Client: The target is a FeoA family protein from Vibrionaceae: MFGFFKKNKEKHSQQDQQKTLFGAALHTEHKIKQIRQEDQEMAYFLNTLGCFEGEPVTIVSVLSDTYVISVKDARYSIDSDLAKTVVLY

The starting design is a minibinder of 89 residues: NEEEEERRRRRRGIIRFLVKNAPFYGELRKNGKMEEYLKTFSKKELKQNLENLDKLIKVLKELMGDDKKLQAYHEALKKAREYFKKALQ

What is the site like?

Consultant: The target offers a hydrophobic patch around M42, F45 and L49, beside strand residues A74 to I78, with acidic E41, D73 and D79 nearby. The binder meets it mainly with helices 1 and 3. Every structure and effect on binding here is a model's prediction, not a measurement.

Client: The first trial combines F17L, Y37F and Q48E in the binder. What happens?

Consultant: The set is predicted to weaken binding greatly, leaving no reliable pose. Originally, binder F17 in helix 1 rests on target F45, L49 and Y76, Y37 in helix 2 grazes V68 and R75, and Q48 in helix 3 lies against D73 and A74. Leucine may underfill the patch, or glutamate may repel D73, but their effects cannot be separated.

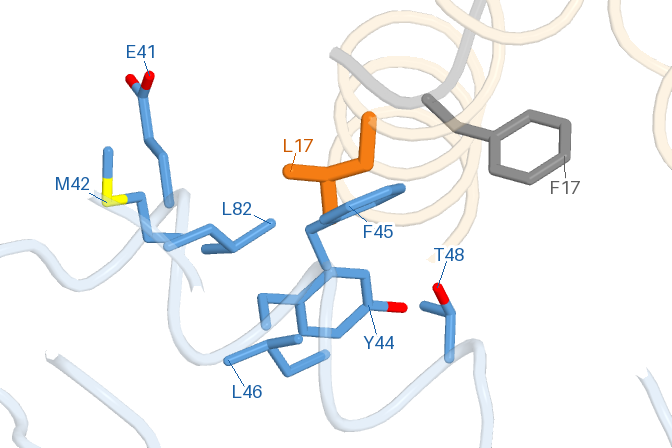
F17L laid onto the earlier pose near target M42, F45 and L82, with the old side chain gray, the new orange and target residues blue. The close-ups each come from a single predicted structure, whose polar contacts are dashed; the text goes by what most predictions agree on, which may be fewer bonds.

Client: What about E45P in helix 3?

Consultant: It is expected to hurt badly, and again no placement is trustworthy. Binder E45 hydrogen-bonds to target S70, touches D73 and forms a salt bridge with R75. Proline cannot make those polar bonds and may distort the helix. The starting sequence remains the working design.

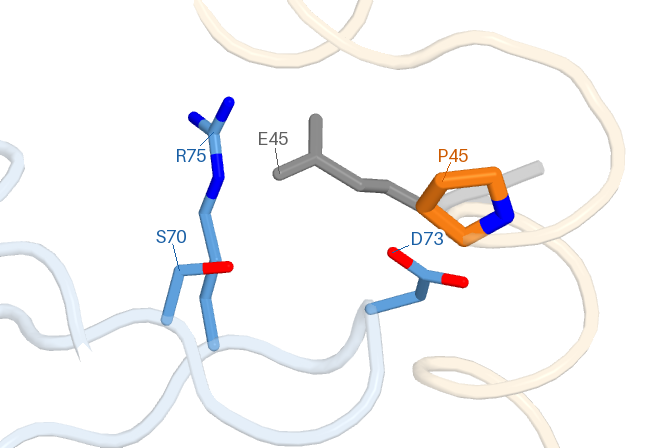
E45P beside target S70, D73 and R75.

Client: And R11F, R16K and Q48A together?

Consultant: They come out far ahead in the prediction and are all carried forward. In helix 1, R11 had no steady contact, whereas F11 packs against target E41. R16 touched target M42 and paired with D79; K16 pairs with both D79 and D81. A48 keeps glutamine's contacts with target D73 and A74. Binder R10 also takes over the E41 salt bridge from R12. Added packing and charge pairing plausibly help, but no single substitution can take the credit.

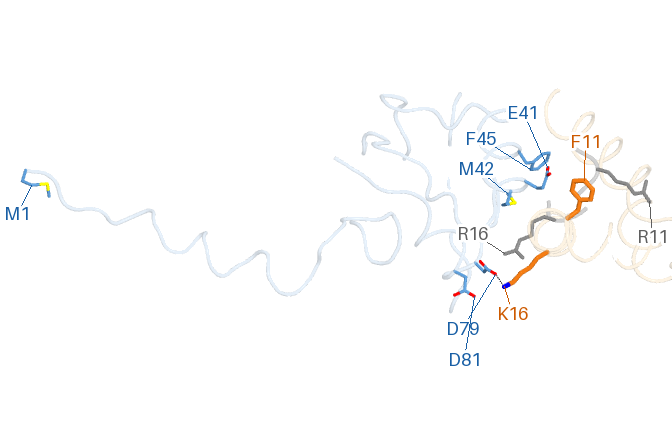
R16K and R11F with target E41, M42, F45, D79 and D81.

Client: How does N49T in helix 3 fare?

Consultant: The predicted effect is strongly negative, so it is dropped. Threonine keeps asparagine's hydrogen bond to the backbone of target R75 but loses the packing on A74. Farther away, binder R10 and F11 leave target E41, suggesting that the interface resettles beyond the substituted position.

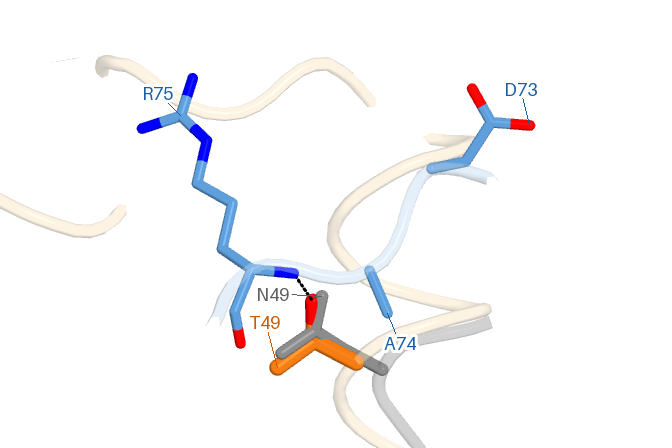
N49T with target D73, A74 and R75.

Client: What does N52G, one turn along, do?

Consultant: It is predicted to strengthen binding greatly and joins the working design. Binder N52 lay against target A74 and Y76 and hydrogen-bonded to Y76, which glycine only brushes. Yet binder F17 now reaches target L82, K20 bonds to the backbone of D65, and K55 packs against L49. Removing the side chain probably lets the binder seat better, outweighing the lost hydrogen bond.

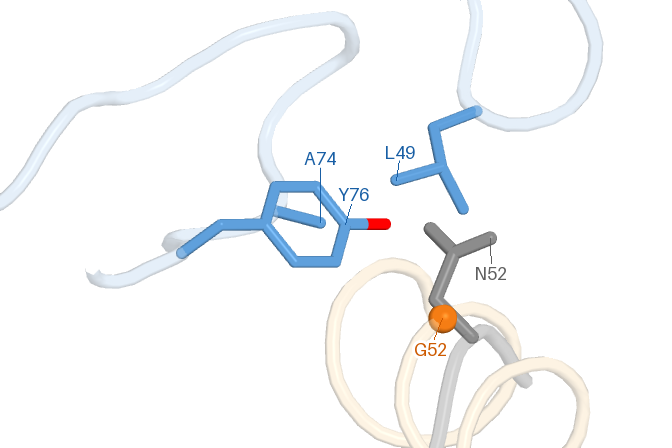
N52G with target L49, A74 and Y76.

Client: How about R10N, N21Q and N49K?

Consultant: This trio falls far behind in the prediction, with no dependable pose. In the working design, binder R10 pairs with target E41, while N21 in helix 1 and N49 in helix 3 bond to the backbones of S77 and R75. Longer side chains may fit poorly against that strand, and asparagine cannot form R10's salt bridge, but the cause is unresolved.

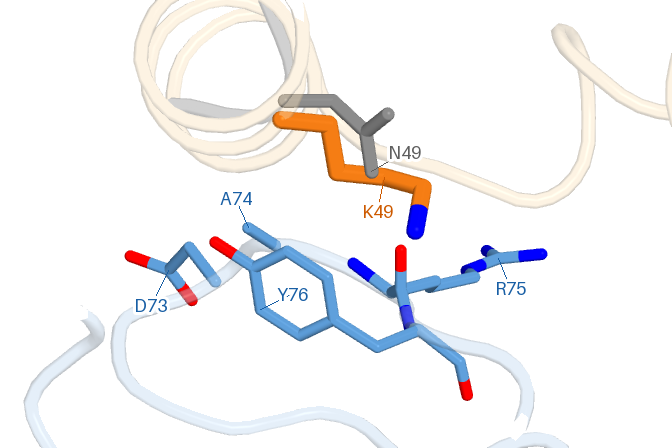
N49K laid onto the earlier pose, near target A74, R75 and Y76.

Client: And I14V in helix 1?

Consultant: Predicted binding is essentially unchanged, so isoleucine stays. Both side chains pack against target E41, M42 and F45. Valine is also branched and hydrophobic, and the missing carbon appears dispensable.

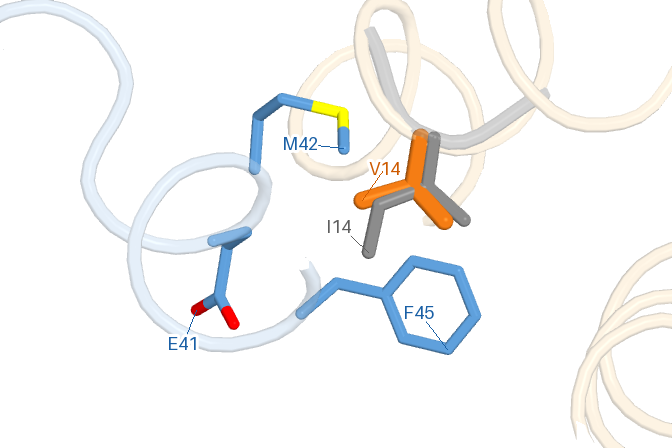
I14V against target E41, M42 and F45.

Client: What comes of K16Q, N21H and K55F?

Consultant: They come out level in the prediction and are not kept. Binder Q16 loses the salt bridges to target D79 and D81. H21 retains the backbone bond to target S77 and adds packing on Y76. In helix 3, F55 trades lysine's bond to the backbone of target T48 for packing across F45, T48 and L49. Extra packing may offset the lost polar contacts, or none may matter much.

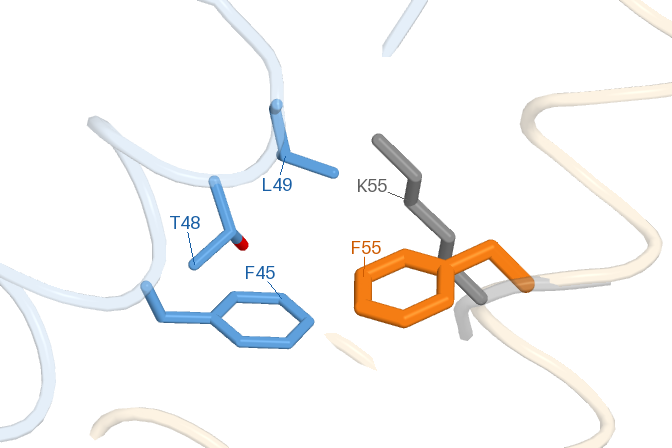
K55F with target F45, T48 and L49.

Client: What does N49T do now that the binder has G52?

Consultant: The predicted effect is neutral this time, and N49 stays. Threonine again keeps the bond to target R75's backbone and loses A74, but binder E45 gains a salt bridge with R75, and F24 touches S77. The seating allowed by G52 may absorb a change that was costly before, so a substitution's effect can depend on its neighbours.

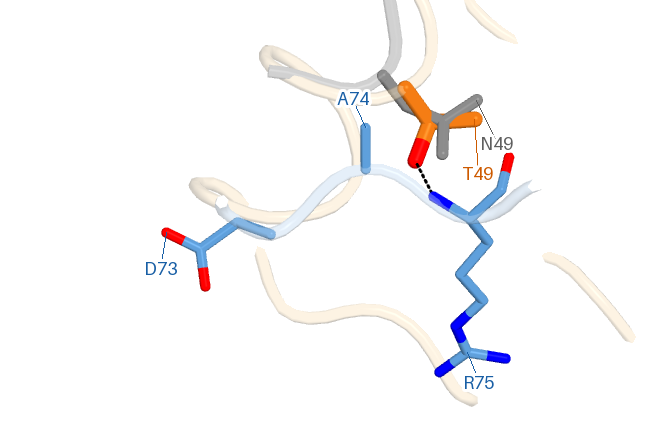
N49T beside target D73, A74 and R75.

Client: What about F41Y, in the loop before helix 3?

Consultant: It is expected neither to help nor to hurt, and is not adopted. Either ring lies against target R75, as aromatic groups often do with arginine, and the hydroxyl finds no new partner on the target.

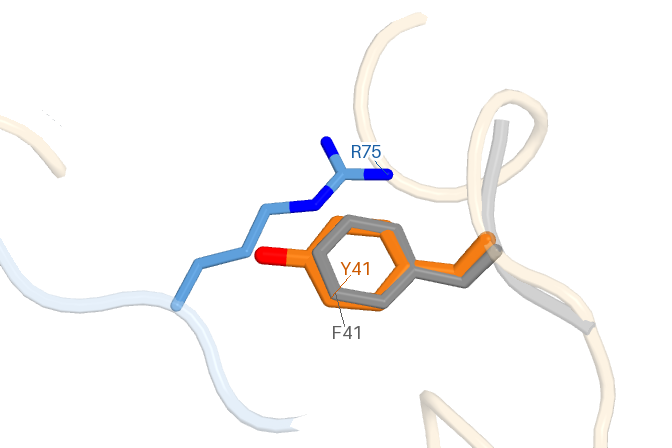
F41Y next to target R75.

Client: And R12P in helix 1?

Consultant: It is predicted to leave binding about the same, so R12 remains. That arginine has no steady target contact, and proline only grazes target D39. Binder G13 gains a backbone hydrogen bond to D39 while R10 loses its salt bridge with E41, possibly an even exchange.

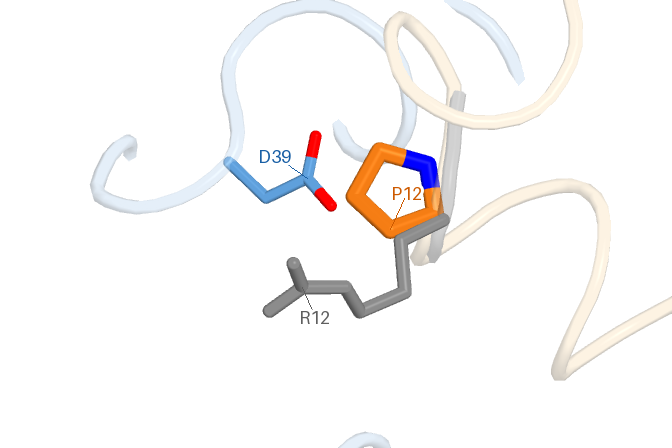
R12P near target D39.

Client: What happens with G52D?

Consultant: It is predicted to weaken binding sharply, and glycine stays. Aspartate restores a hydrogen bond to target Y76, but the pose shifts: binder R10 and F11 leave target E41, and K16 pairs with D39 and E41. Both asparagine and aspartate bond to Y76 and trail glycine in the predictions, suggesting that room matters more here than that bond.

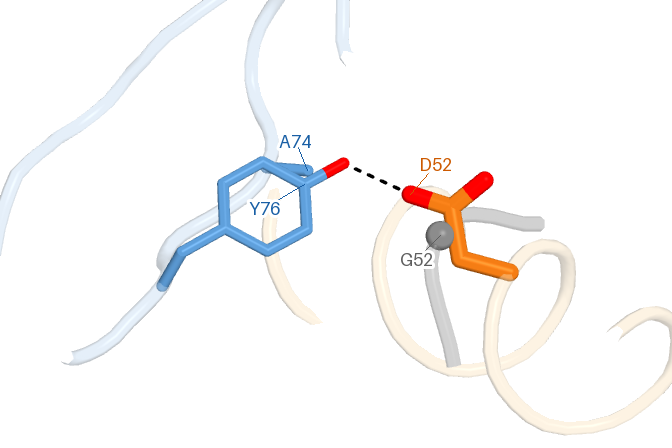
G52D with target A74 and Y76.

Client: How does R12P fare alongside K43E and K61G?

Consultant: The prediction shows no real difference, and none is retained. Position 12 and the two helix 3 positions lack steady target contacts before and after. As with R12P alone, binder G13 bonds to target D39 and R10 releases E41. These positions seem tolerant because they contribute little to the interface.

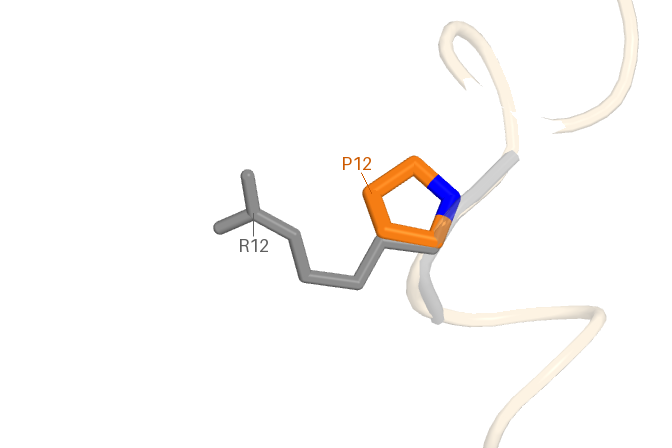
R12P, with no target residue close enough to draw.

Client: And R10Y, G13I and F17M, all in helix 1?

Consultant: Together they are expected to hurt considerably. Binder Y10 touches target E41 without a salt bridge. I13 packs on target M42, which glycine barely reached, while binder I14 loses M42 and E41. M17 keeps target F45, L49, I78 and L82 but loses phenylalanine's contacts with M42 and Y76. Crowding at 13 or losing the ring at 17 could be responsible, though neither is isolated.

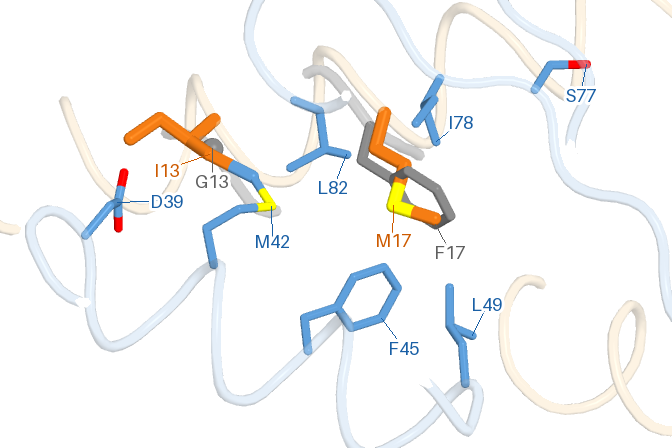
F17M and G13I with target M42, F45, L49, I78 and L82.

Client: What about L18Q, in the same helix?

Consultant: Its predicted effect is large and negative. Binder L18 only skims target F45, and glutamine has no steady contact, so direct contacts hardly explain it. Binder R10 and F11 also lose target E41. Leucine may support the binder's own core, holding helix 1 in place.

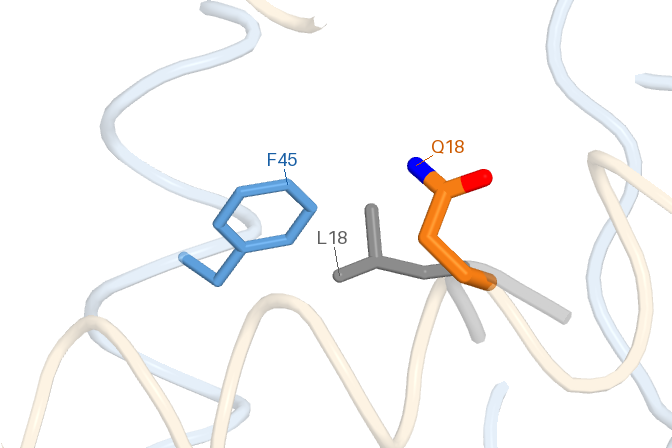
L18Q near target F45.

Client: How do F11Y, I14V and F41Y combine?

Consultant: They tie with the working design in the prediction and are not carried forward. Binder Y11 still packs on target E41, V14 on E41, M42 and F45, and Y41 on R75. Each substitution preserves the general shape of its side chain, which probably explains the tolerance.

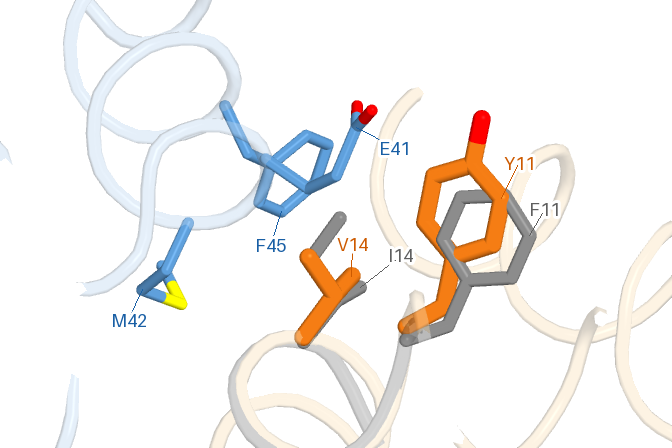
I14V and F11Y with target E41, M42 and F45.

Client: And I14Y?

Consultant: It comes out far behind in the prediction. Tyrosine hydrogen-bonds to target D39 and keeps M42, but gives up E41 and F45. Binder K16 loses both salt bridges, and K20 loses its bond to target D65. Since valine is tolerated, tyrosine is probably too bulky here.

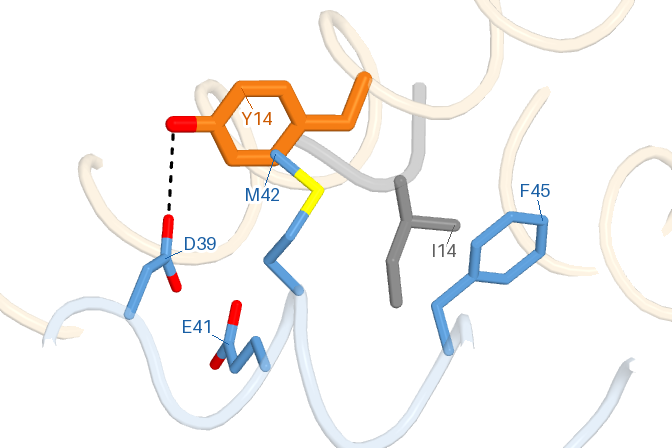
I14Y with target D39, E41, M42 and F45.

Client: Which design is best overall?

Consultant: The one carrying R11F, R16K, Q48A and N52G, predicted to bind far better than the start, with a confidently modelled interface: NEEEEERRRRFRGIIKFLVKNAPFYGELRKNGKMEEYLKTFSKKELKANLEGLDKLIKVLKELMGDDKKLQAYHEALKKAREYFKKALQ

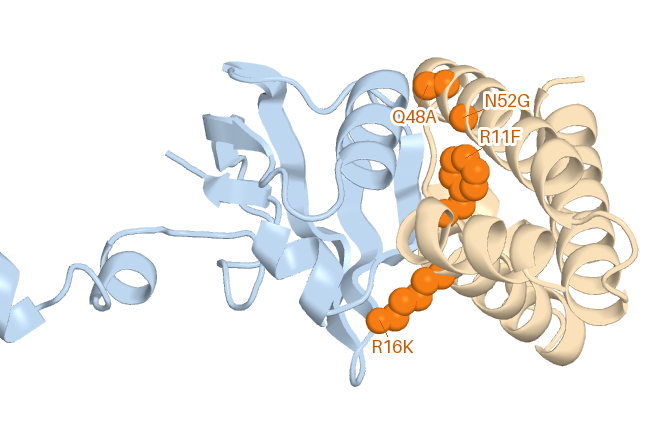
The final complex, with the target pale blue, the binder pale orange and side chains that differ from the start as orange spheres.

Client: So what does this target want from a binder?

Consultant: The predictions favor hydrophobic cover for the target's M42, F45 and L49 patch: binder F17 at its centre, a compact branched residue at 14, and L56 and V59 alongside, with leucine behind at 18. They favor glycine at binder 52, leaving room by target Y76. Along the target's strand, the best design uses binder N21 and N49 for backbone hydrogen bonds, K20 against T66 and S77, a small A48 by A74, and an aromatic ring at 41 against R75. At the edges, binder F11 rests on target E41, and R10, K16 and K44 meet acidic residues, although the salt bridges from 10 and 16 appear negotiable.

They disfavor tyrosine at binder 14, glutamine at 18, proline at 45, and asparagine or aspartate at 52. Replacing F17 also looks risky, though it is only tried alongside other substitutions. Across these predictions, a good fit seems to count for more than an extra hydrogen bond.